Client: The target is a STAS/SEC14 domain-containing protein from Hymenobacteraceae, possibly just one domain of it. The site spans its N-terminal strands, nearby loops and the end of a helix.

Target sequence: MIIYQSGLITLDYDPATDILYIKWPDVQDFLVPEIKQALHILVDHIRSYDIKKLLIESSKASLDIPGDEYKVVVNEFGQNLMNSRLEKLARILTPNTMRETKVEEVKQELNFSVAMRTFTDKKKALSWLKGTVAEEA

Starting minibinder, 92 residues: SEAEAEREVYALLKEFRRLVAARDLDGIRAAMERAARLPDRAFFAEEYKQLYELNFGEVEGPAARRMRASVDSGSLDAEVVVDFFRDYFANN

Predicted structure:
């Protein structure tokens, strides 16, 4: 069930599994302030609804942002997630090596306390969030 | 407190979504009756309107028209909501 929608993000909440799914549009005209605002809205919903499980599927579109600025955005987002009751974060792997590198750097720098895993397959990500996938591989 | 009132609104909205997914008409009625008595009823009505528009705004029919009119007025009439979901569950 959709709990929030804008031109930038859709927040889709499954009450049966307590999984919040964020989907980004496939367009390339994002502004950094809009991305920051969208991430604040996401965190606000996680905190307000006491959500435990998050699935992030990033846009397939190229994100035109300097790596250092992207890292600042991801750092703030990670800090805010740690100040919630979120327990699990599943990410779908992006083809953008810069983004994936910066996410891993921020995870290490924050000593990120939320259980986070990156998957190539959305079905496997959902199974892990539900607690039905063995933690091998 | 204001924080407690706000948490109660979000808790009821979360429960409402669960009741809809479960197709629980009696639960939906009780949730709407409780919503009408919330200290921050107006905030519930605003969030509930967004929930309706995002998930059910394309539904058509006599019950859907009554539901839309109720939502637009800020009404939390439990019978209008139950009639809508009874009809919705029968057709979906």
């Amino acid at each position: 069930m959709i709990i929030y929608q804008s031109g930038l993000i859709t927040l889709d909440y499954d009450p049966a599994t307590d999984i919040l799914y964020i989907k980004w549009p496939d367009v390339q005209d994002f502004l950094v302030p809009e991305i920051k605002q969208a991430l604040h809205i996401l965190v606000d919903h996680i905190r307000s609804y006491d959500i435990k499980k998050l699935l992030i599927e990033s846009s397939k579109a190229s994100l035109d942002i300097p790596g250092d600025e992207y890292k600042v955005v991801v750092n703030e987002f990670g800090q805010n997630l740690m100040n919630s009751r979120l327990e699990k974060l599943a990410r779908i792997l992006t083809p953008n090596t810069m983004r994936e590198t910066k996410v891993e750097e921020v995870k290490q720098e924050l000593n990120f306390s939320v259980a986070m895993r990156t998957f190539t397959d959305k079905k496997k990500a959902l199974s892990w969030l539900k607690g039905t996938v063995a933690e091998e591989a | 407190s204001e924080a407690e009132a706000e948490r109660e609104v979000y808790a009821l909205l979360k429960e409402f979504r669960r009741l809809v997914a479960a197709r629980d008409l009696d639960g939906i009625r009780a949730a709407m009756e409780r919503a009408a008595r919330l200290p921050d009823r107006a905030f519930f009505a605003e969030e509930y309107k967004q929930l309706y528009e995002l998930n059910f705004g394309e539904v058509e029919g006599p019950a859907a028209r009554r539901m839309r009119a109720s939502v637009d007025s800020g009404s939390l009439d439990a019978e209008v909501v139950v009639d809508f979901f009874r009809d919705y569950f029968a057709n979906n």

How do they meet?

Consultant: The binder's helix 1 places Y10, K14, R17 and V20 on a target surface that includes M1, P15, D18 and Y49. Its helix 3 sets L51, L54 and N55 against the target's M1 and I2. All structures and binding effects here are computed estimates that experiments would have to confirm.

Client: Each mutant is compared with the best design so far, the incumbent. What does F56->L do in helix 3, where F56 grazes the target's M1?

Consultant: The mutant is predicted to bind more weakly, so the starting design stays. It has no reliable placement on the target, and the loss of so slight a contact does not explain that.

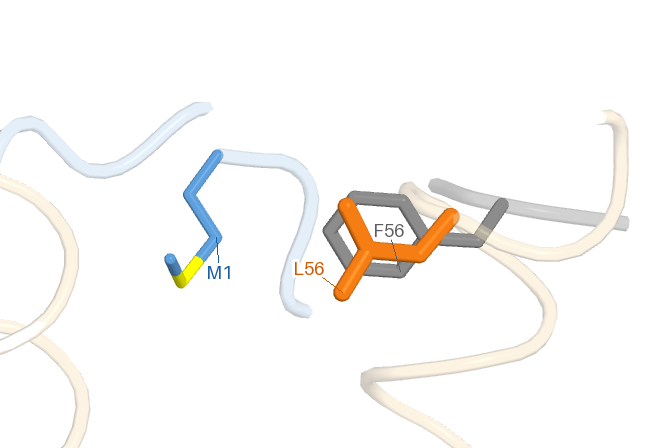
F56->L beside the target's M1, with the old side chain gray, the new one orange and target residues blue. Here and below, any dashes link polar atoms that lie close in one sampled model; some don't hold up in repeat predictions, and the text doesn't count them.

Client: In helix 1, Y10 rests against the target's S48 and Y49. What about Y10->W?

Consultant: It is predicted to bind more weakly and is set aside. The pose becomes uncertain; perhaps tryptophan's double ring is too bulky for this spot.

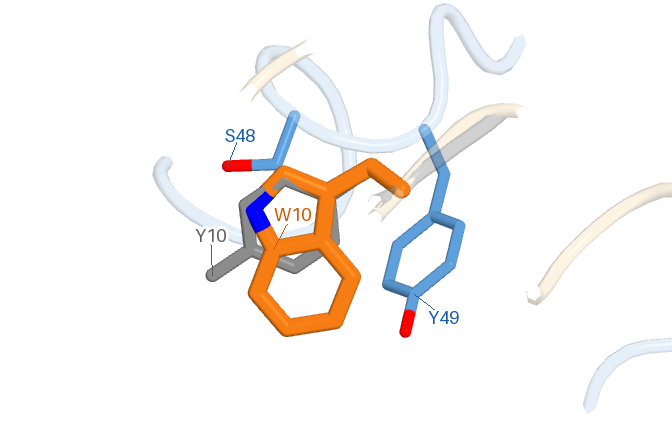
Y10->W, overlaid on the earlier pose, with the target's S48 and Y49.

Client: And L54->M in helix 3? The leucine lies against the target's I2.

Consultant: This one too is predicted to bind more weakly, and the incumbent remains. No dependable pose emerges. Methionine is also hydrophobic, but its flexible chain may hold the strand less steadily.

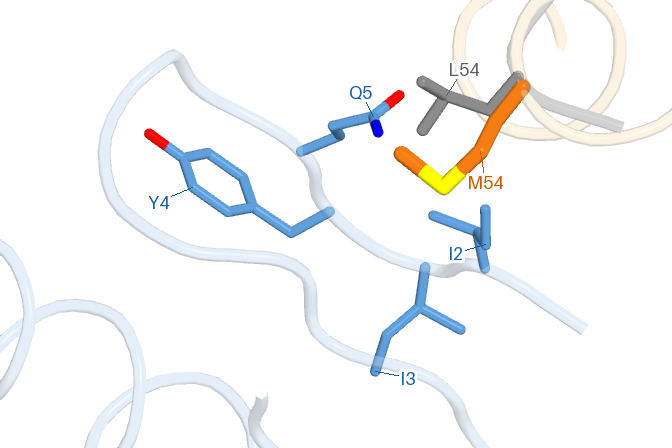
L54->M, overlaid on the earlier pose, with the target's I2, I3, Y4 and Q5.

Client: Helix 1's L13 only brushes the target's Y49. How does L13->I fare?

Consultant: The mutant is predicted to bind more tightly and becomes the incumbent. I13 now sits against Y49. The binder's A21 also meets the target's P15, its L54 reaches the target's I3, and its E47 hydrogen-bonds to Y49. These scattered gains suggest a small resettling of the interface, so the isoleucine's own contact may not be the cause.

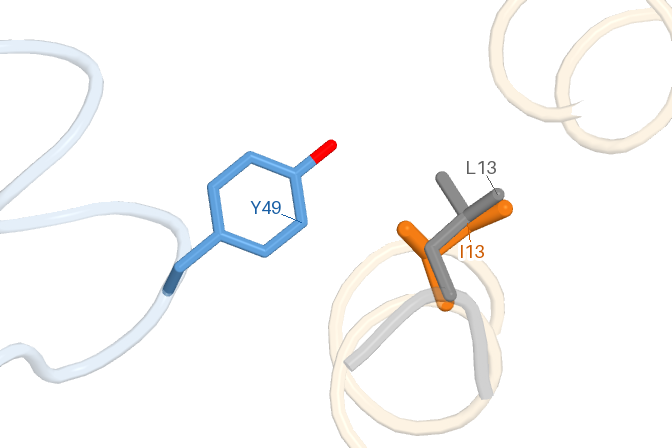
L13->I next to the target's Y49.

Client: What of K14->L? This helix 1 lysine lies along the target's Y49 and hydrogen-bonds to the backbone of Y49 and D50.

Consultant: It is predicted to bind far more weakly, so K14 stays. The mutant finds no convincing pose. A leucine side chain cannot donate hydrogen bonds, which probably leaves the target's backbone carbonyls without their partner.

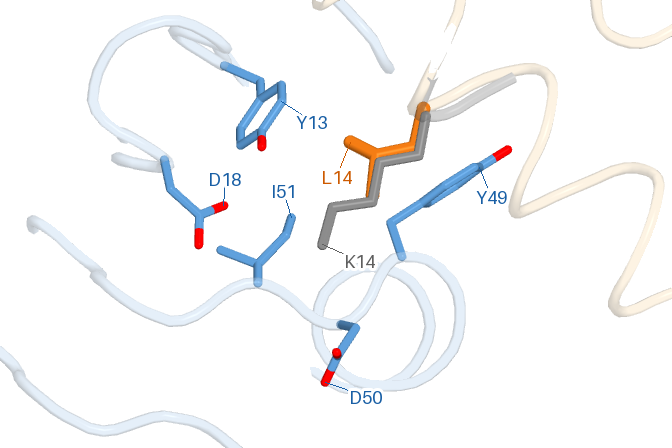
K14->L, overlaid on the earlier pose, with the target's Y13, D18, Y49, D50 and I51.

Client: One turn along, R17 contacts the target's M1, I3 and Y49. What happens with R17->L?

Consultant: This mutant is predicted to bind far more tightly and takes over as incumbent. L17 nestles against the target's M1 and P15, while the binder's L51 gains the target's I3 and its F56 settles onto M1. The binder's A21 loses its hold on P15, K14 its side-chain contact with Y49, and E47 its hydrogen bond. The patch is largely nonpolar, so leucine probably covers it without the cost of burying a charge.

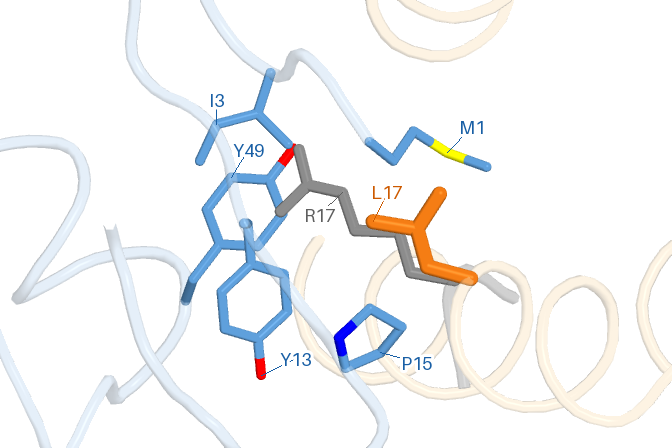
R17->L among the target's M1, I3, Y13, P15 and Y49.

Client: Now I13->L, D72->E and S75->E together. I13 touches the target's Y49, while D72 in helix 4 and S75 in a loop make no lasting target contact.

Consultant: The combination is predicted to bind more tightly, and all three mutations carry forward. The restored L13 only skims Y49, the glutamates stay clear of the target, and the binder's K14 rests on Y49 again. No single mutation can take the credit, and the contacts explain little. Position 13 has now changed in both directions in improved mutants, so neither residue is clearly preferable.

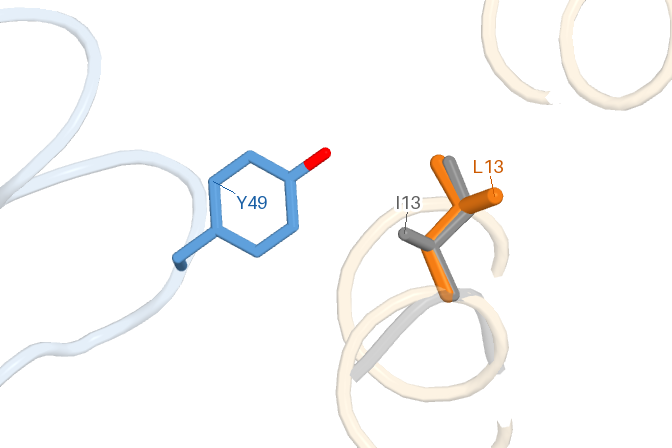
I13->L next to the target's Y49.

Client: What about Y10->Q, K14->R and A21->L, all in helix 1? Y10 covers the target's S48 and Y49, and A21 grazes its P15. K14 now touches the target's Y13 and Y49, forms a salt bridge with D18 and hydrogen-bonds to the Y49 and D50 backbone.

Consultant: The mutant is predicted to bind far more weakly, with no trustworthy pose, and is dropped. Glutamine lacks the aromatic ring, and arginine keeps the charge but presents it in a broader group. Either could matter, as could the added bulk at 21.

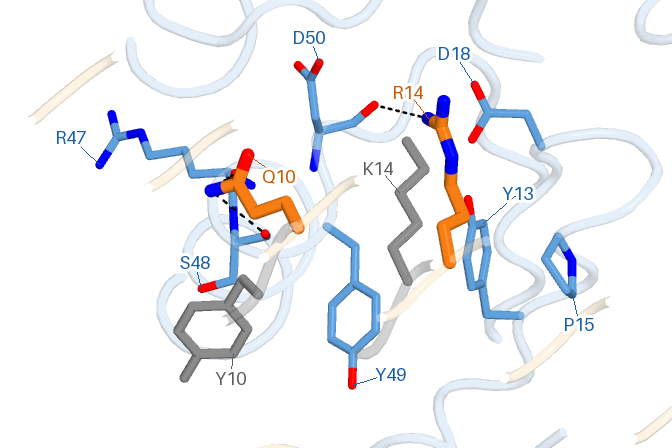
K14->R and Y10->Q with the target's Y13, P15, D18, R47, S48, Y49 and D50.

Client: And Y10->E, K14->M and L54->S? Y10 and K14 start from those same contacts, and L54 spans the target's I2, I3 and Y4.

Consultant: Again the design is predicted to bind far more weakly, leaving the incumbent in place. Its placement is unresolved. An aromatic ring, a positive charge and a hydrophobic side chain go at once, so the loss cannot be assigned to one.

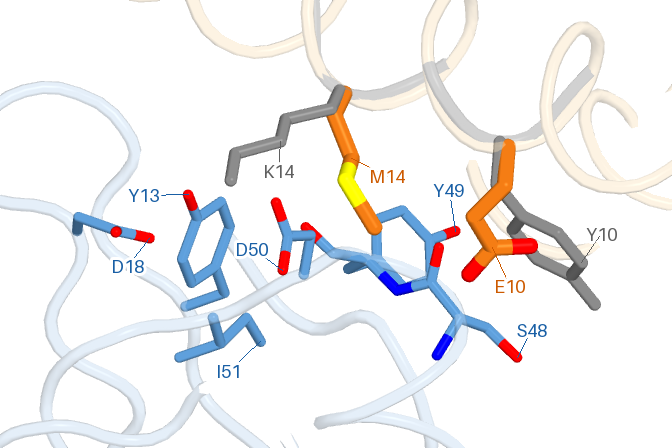
K14->M and Y10->E, overlaid on the earlier pose, with the target's Y13, D18, S48, Y49, D50 and I51.

Client: What does Y10->P do alone, replacing the ring that meets the target's S48 and Y49?

Consultant: It is predicted to bind far more weakly and is not kept. P10 still touches S48 but loses Y49, although the binder's L54 picks up the target's Q5. Proline probably lacks the reach, and without a backbone NH it may also disturb helix 1.

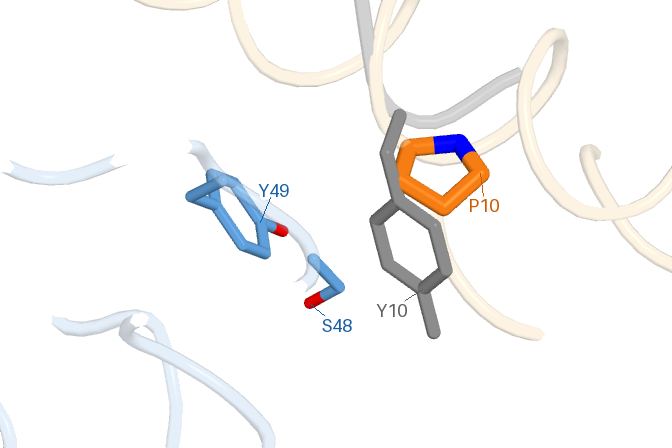
Y10->P beside the target's S48 and Y49.

Client: How about L54->W, where leucine lies across the target's I2, I3 and Y4?

Consultant: The mutant is predicted to bind about as tightly as the incumbent, which keeps its place. W54 retains those contacts and extends to the target's Q5. There seems to be room for a large ring, but extra coverage brings no evident gain. Methionine's earlier loss, in a different background, suggests that hydrophobicity alone is not enough.

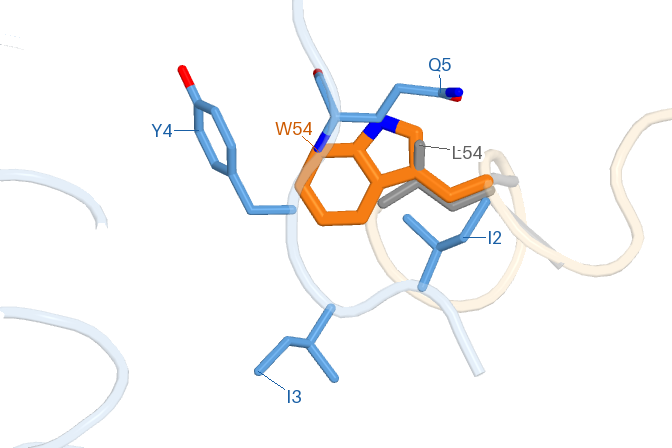
L54->W along the target's I2, I3, Y4 and Q5.

Client: Its neighbor N55 touches the target's M1 and I2 and hydrogen-bonds to the I2 backbone. What about N55->K?

Consultant: With lysine, the design is predicted to bind far more weakly, so N55 stays. K55 keeps only M1, the hydrogen bond disappears, and the binder's V20 loses M1 as well. Asparagine's short amide probably matches the strand's exposed backbone in a way that a long, charged chain cannot.

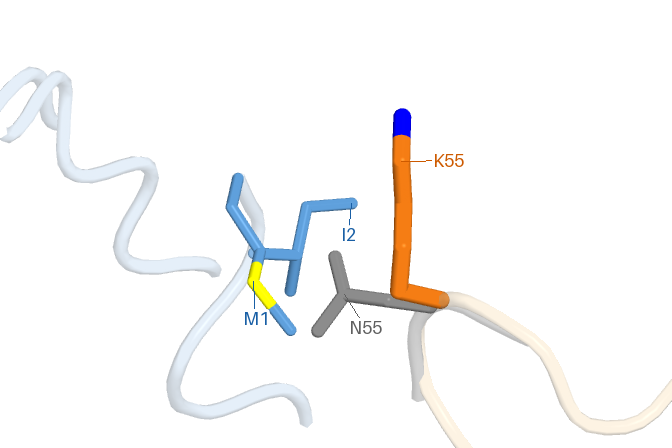
N55->K beside the target's M1 and I2.

Client: Consider Y10->W, L54->F and N55->Y together. The old residues meet the target at S48 and Y49, at I2 through Y4, and at M1 and I2, respectively.

Consultant: This set is predicted to bind far more weakly and is discarded. No credible pose is found. That fits the earlier results for tryptophan at 10 and for replacing N55, but says little about phenylalanine at 54.

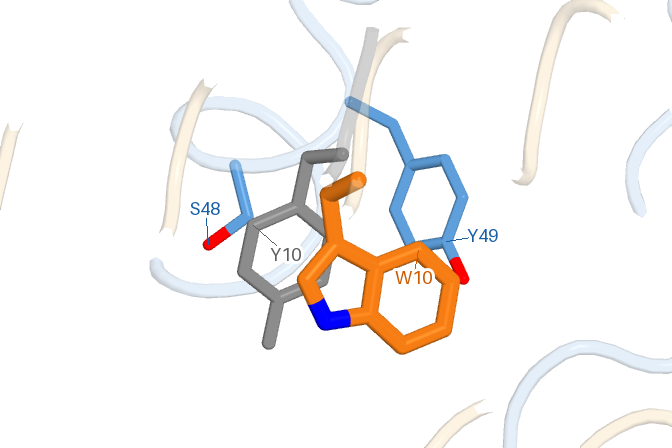
Y10->W, overlaid on the earlier pose, with the target's S48 and Y49.

Client: E6, early in helix 1, has no persistent contact with the target. What does E6->V do?

Consultant: Predicted binding is essentially unchanged, and the incumbent stands. V6 also stays off the target, so its hydrophobic surface presumably has nothing to cover.

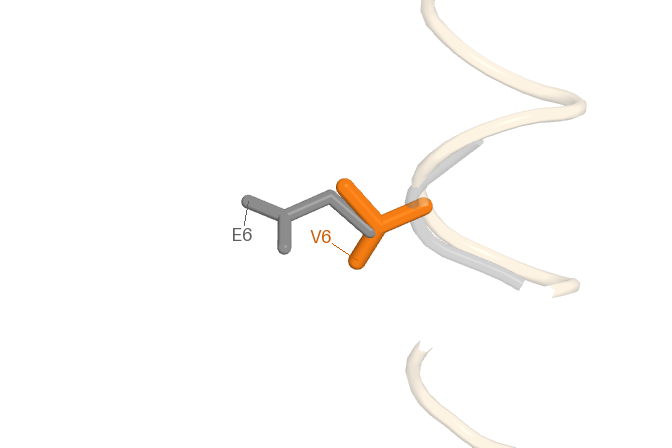
E6->V, with no target residue near enough to draw.

Client: And R18->G? This helix 1 arginine just brushes the target's P15.

Consultant: The mutant is predicted to bind about equally well and is not adopted. G18 remains marginally in touch with P15, suggesting that the arginine side chain adds little at this edge.

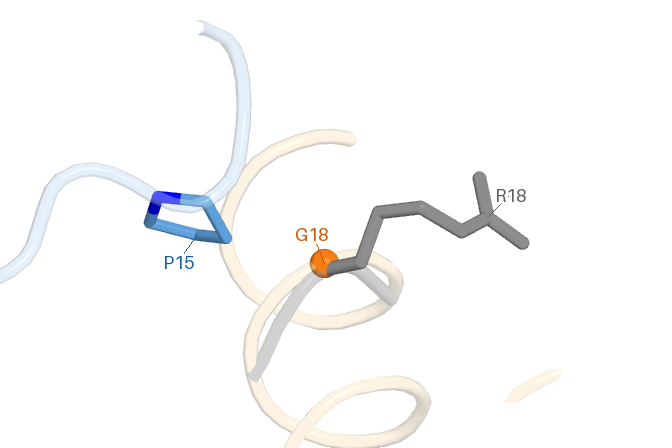
R18->G near the target's P15.

Client: What about reverting the loop with E75->S? The glutamate makes no sustained target contact.

Consultant: There is no appreciable change in predicted binding, so E75 remains. Serine does not engage the target either. This suggests that S75->E was not essential to the earlier combined gain, though it does not separate I13->L from D72->E.

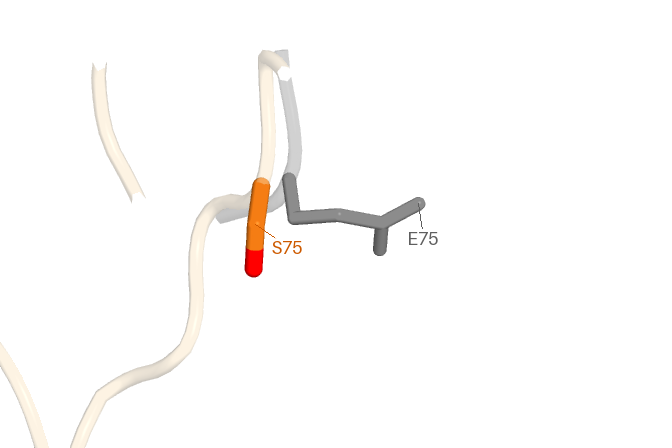
E75->S, with no target residue within drawing range.

Client: Back where the binder meets the target's S48 and Y49, how does Y10->R fare?

Consultant: It is predicted to bind more weakly, and tyrosine is retained. R10 touches both residues and even adds a hydrogen bond to Y49. A flexible, charged chain probably fits this surface less well than the ring, and the new bond does not make up the difference.

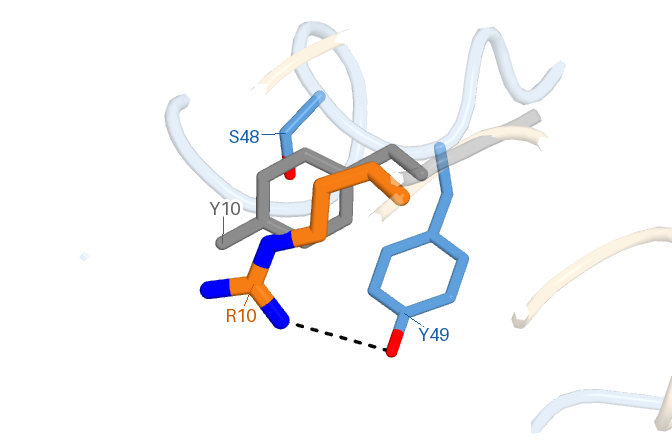
Y10->R with the target's S48 and Y49.

Client: F56 now rests on the target's M1. What happens with F56->V?

Consultant: Predicted binding stays about level, and the incumbent holds. V56 has no lasting target contact, so the ring appears dispensable here. Leucine was unfavorable in the starting design; the changed background may account for that difference, but the contacts do not settle it.

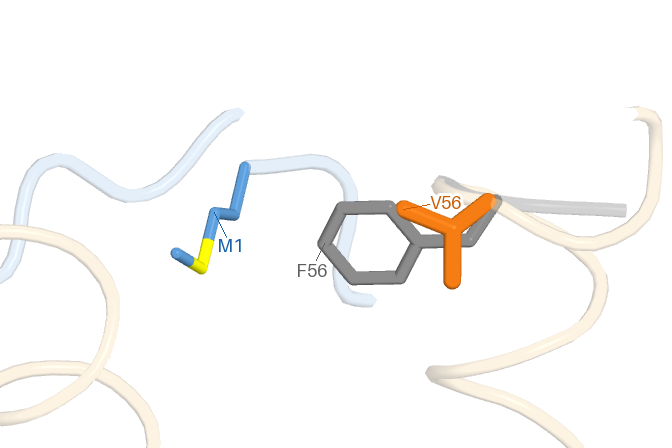
F56->V near the target's M1.

Client: And Y10->F, taking the hydroxyl off the ring that lies against the target's S48 and Y49?

Consultant: The mutant is predicted to bind about as tightly, so it does not displace the incumbent. F10 keeps both contacts. Taken with the tryptophan, proline and arginine results, this suggests that a single aromatic ring matters and the hydroxyl is optional.

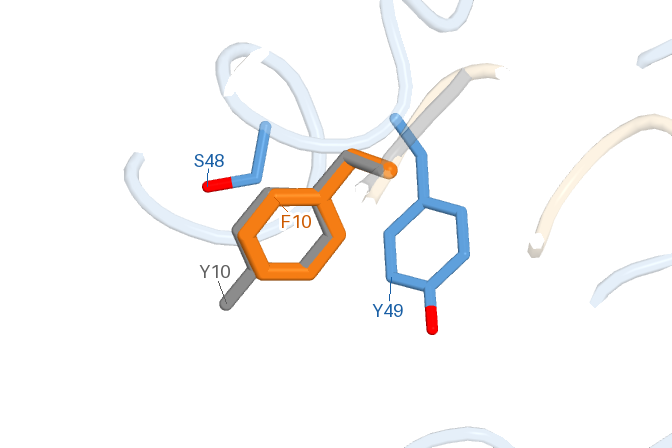
Y10->F against the target's S48 and Y49.

Client: Which design comes out best overall?

Consultant: The one carrying R17->L, D72->E and S75->E, with position 13 back at leucine. It is predicted to bind far more tightly than the start, and its modelled interface is confident.

Final sequence: SEAEAEREVYALLKEFLRLVAARDLDGIRAAMERAARLPDRAFFAEEYKQLYELNFGEVEGPAARRMRASVESGELDAEVVVDFFRDYFANN

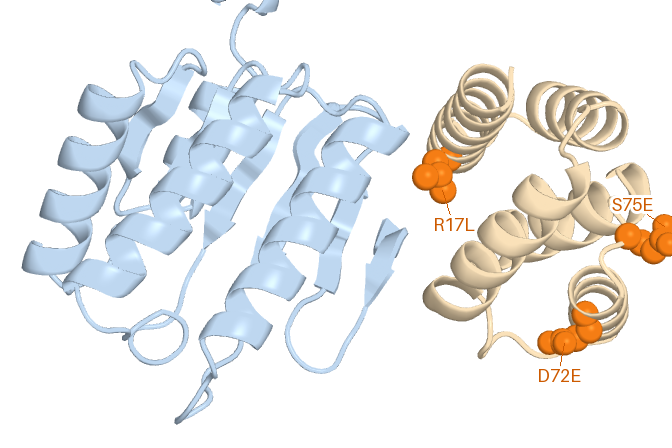
The final complex, with the target pale blue, the binder pale orange and side chains that differ from the start as orange spheres.

Client: What does this target want from a binder?

Consultant: The predictions favor a hydrophobic center with well-placed polar groups beside it. On helix 1, they favor leucine over arginine at 17, covering the target's M1 and P15, the clearest single gain. Position 10 suits tyrosine or phenylalanine against the target's S48 and Y49. Position 14 suits lysine, which pairs with the target's D18 and the backbone of Y49 and D50.

On helix 3, they favor leucine or tryptophan at 54 along the target's first strand, and asparagine at 55 to hydrogen-bond with its I2 backbone. The binder's V20 and L51 add nonpolar contacts with the target's M1 and I3, though neither is varied. Binder positions 6, 18 and 75 tolerate the changes tried, as does 56 with valine in the final design.

The predictions argue against tryptophan, proline or arginine at 10, methionine at 54 or leucine at 56 in the starting design, and above all against giving up the binder's K14 or N55.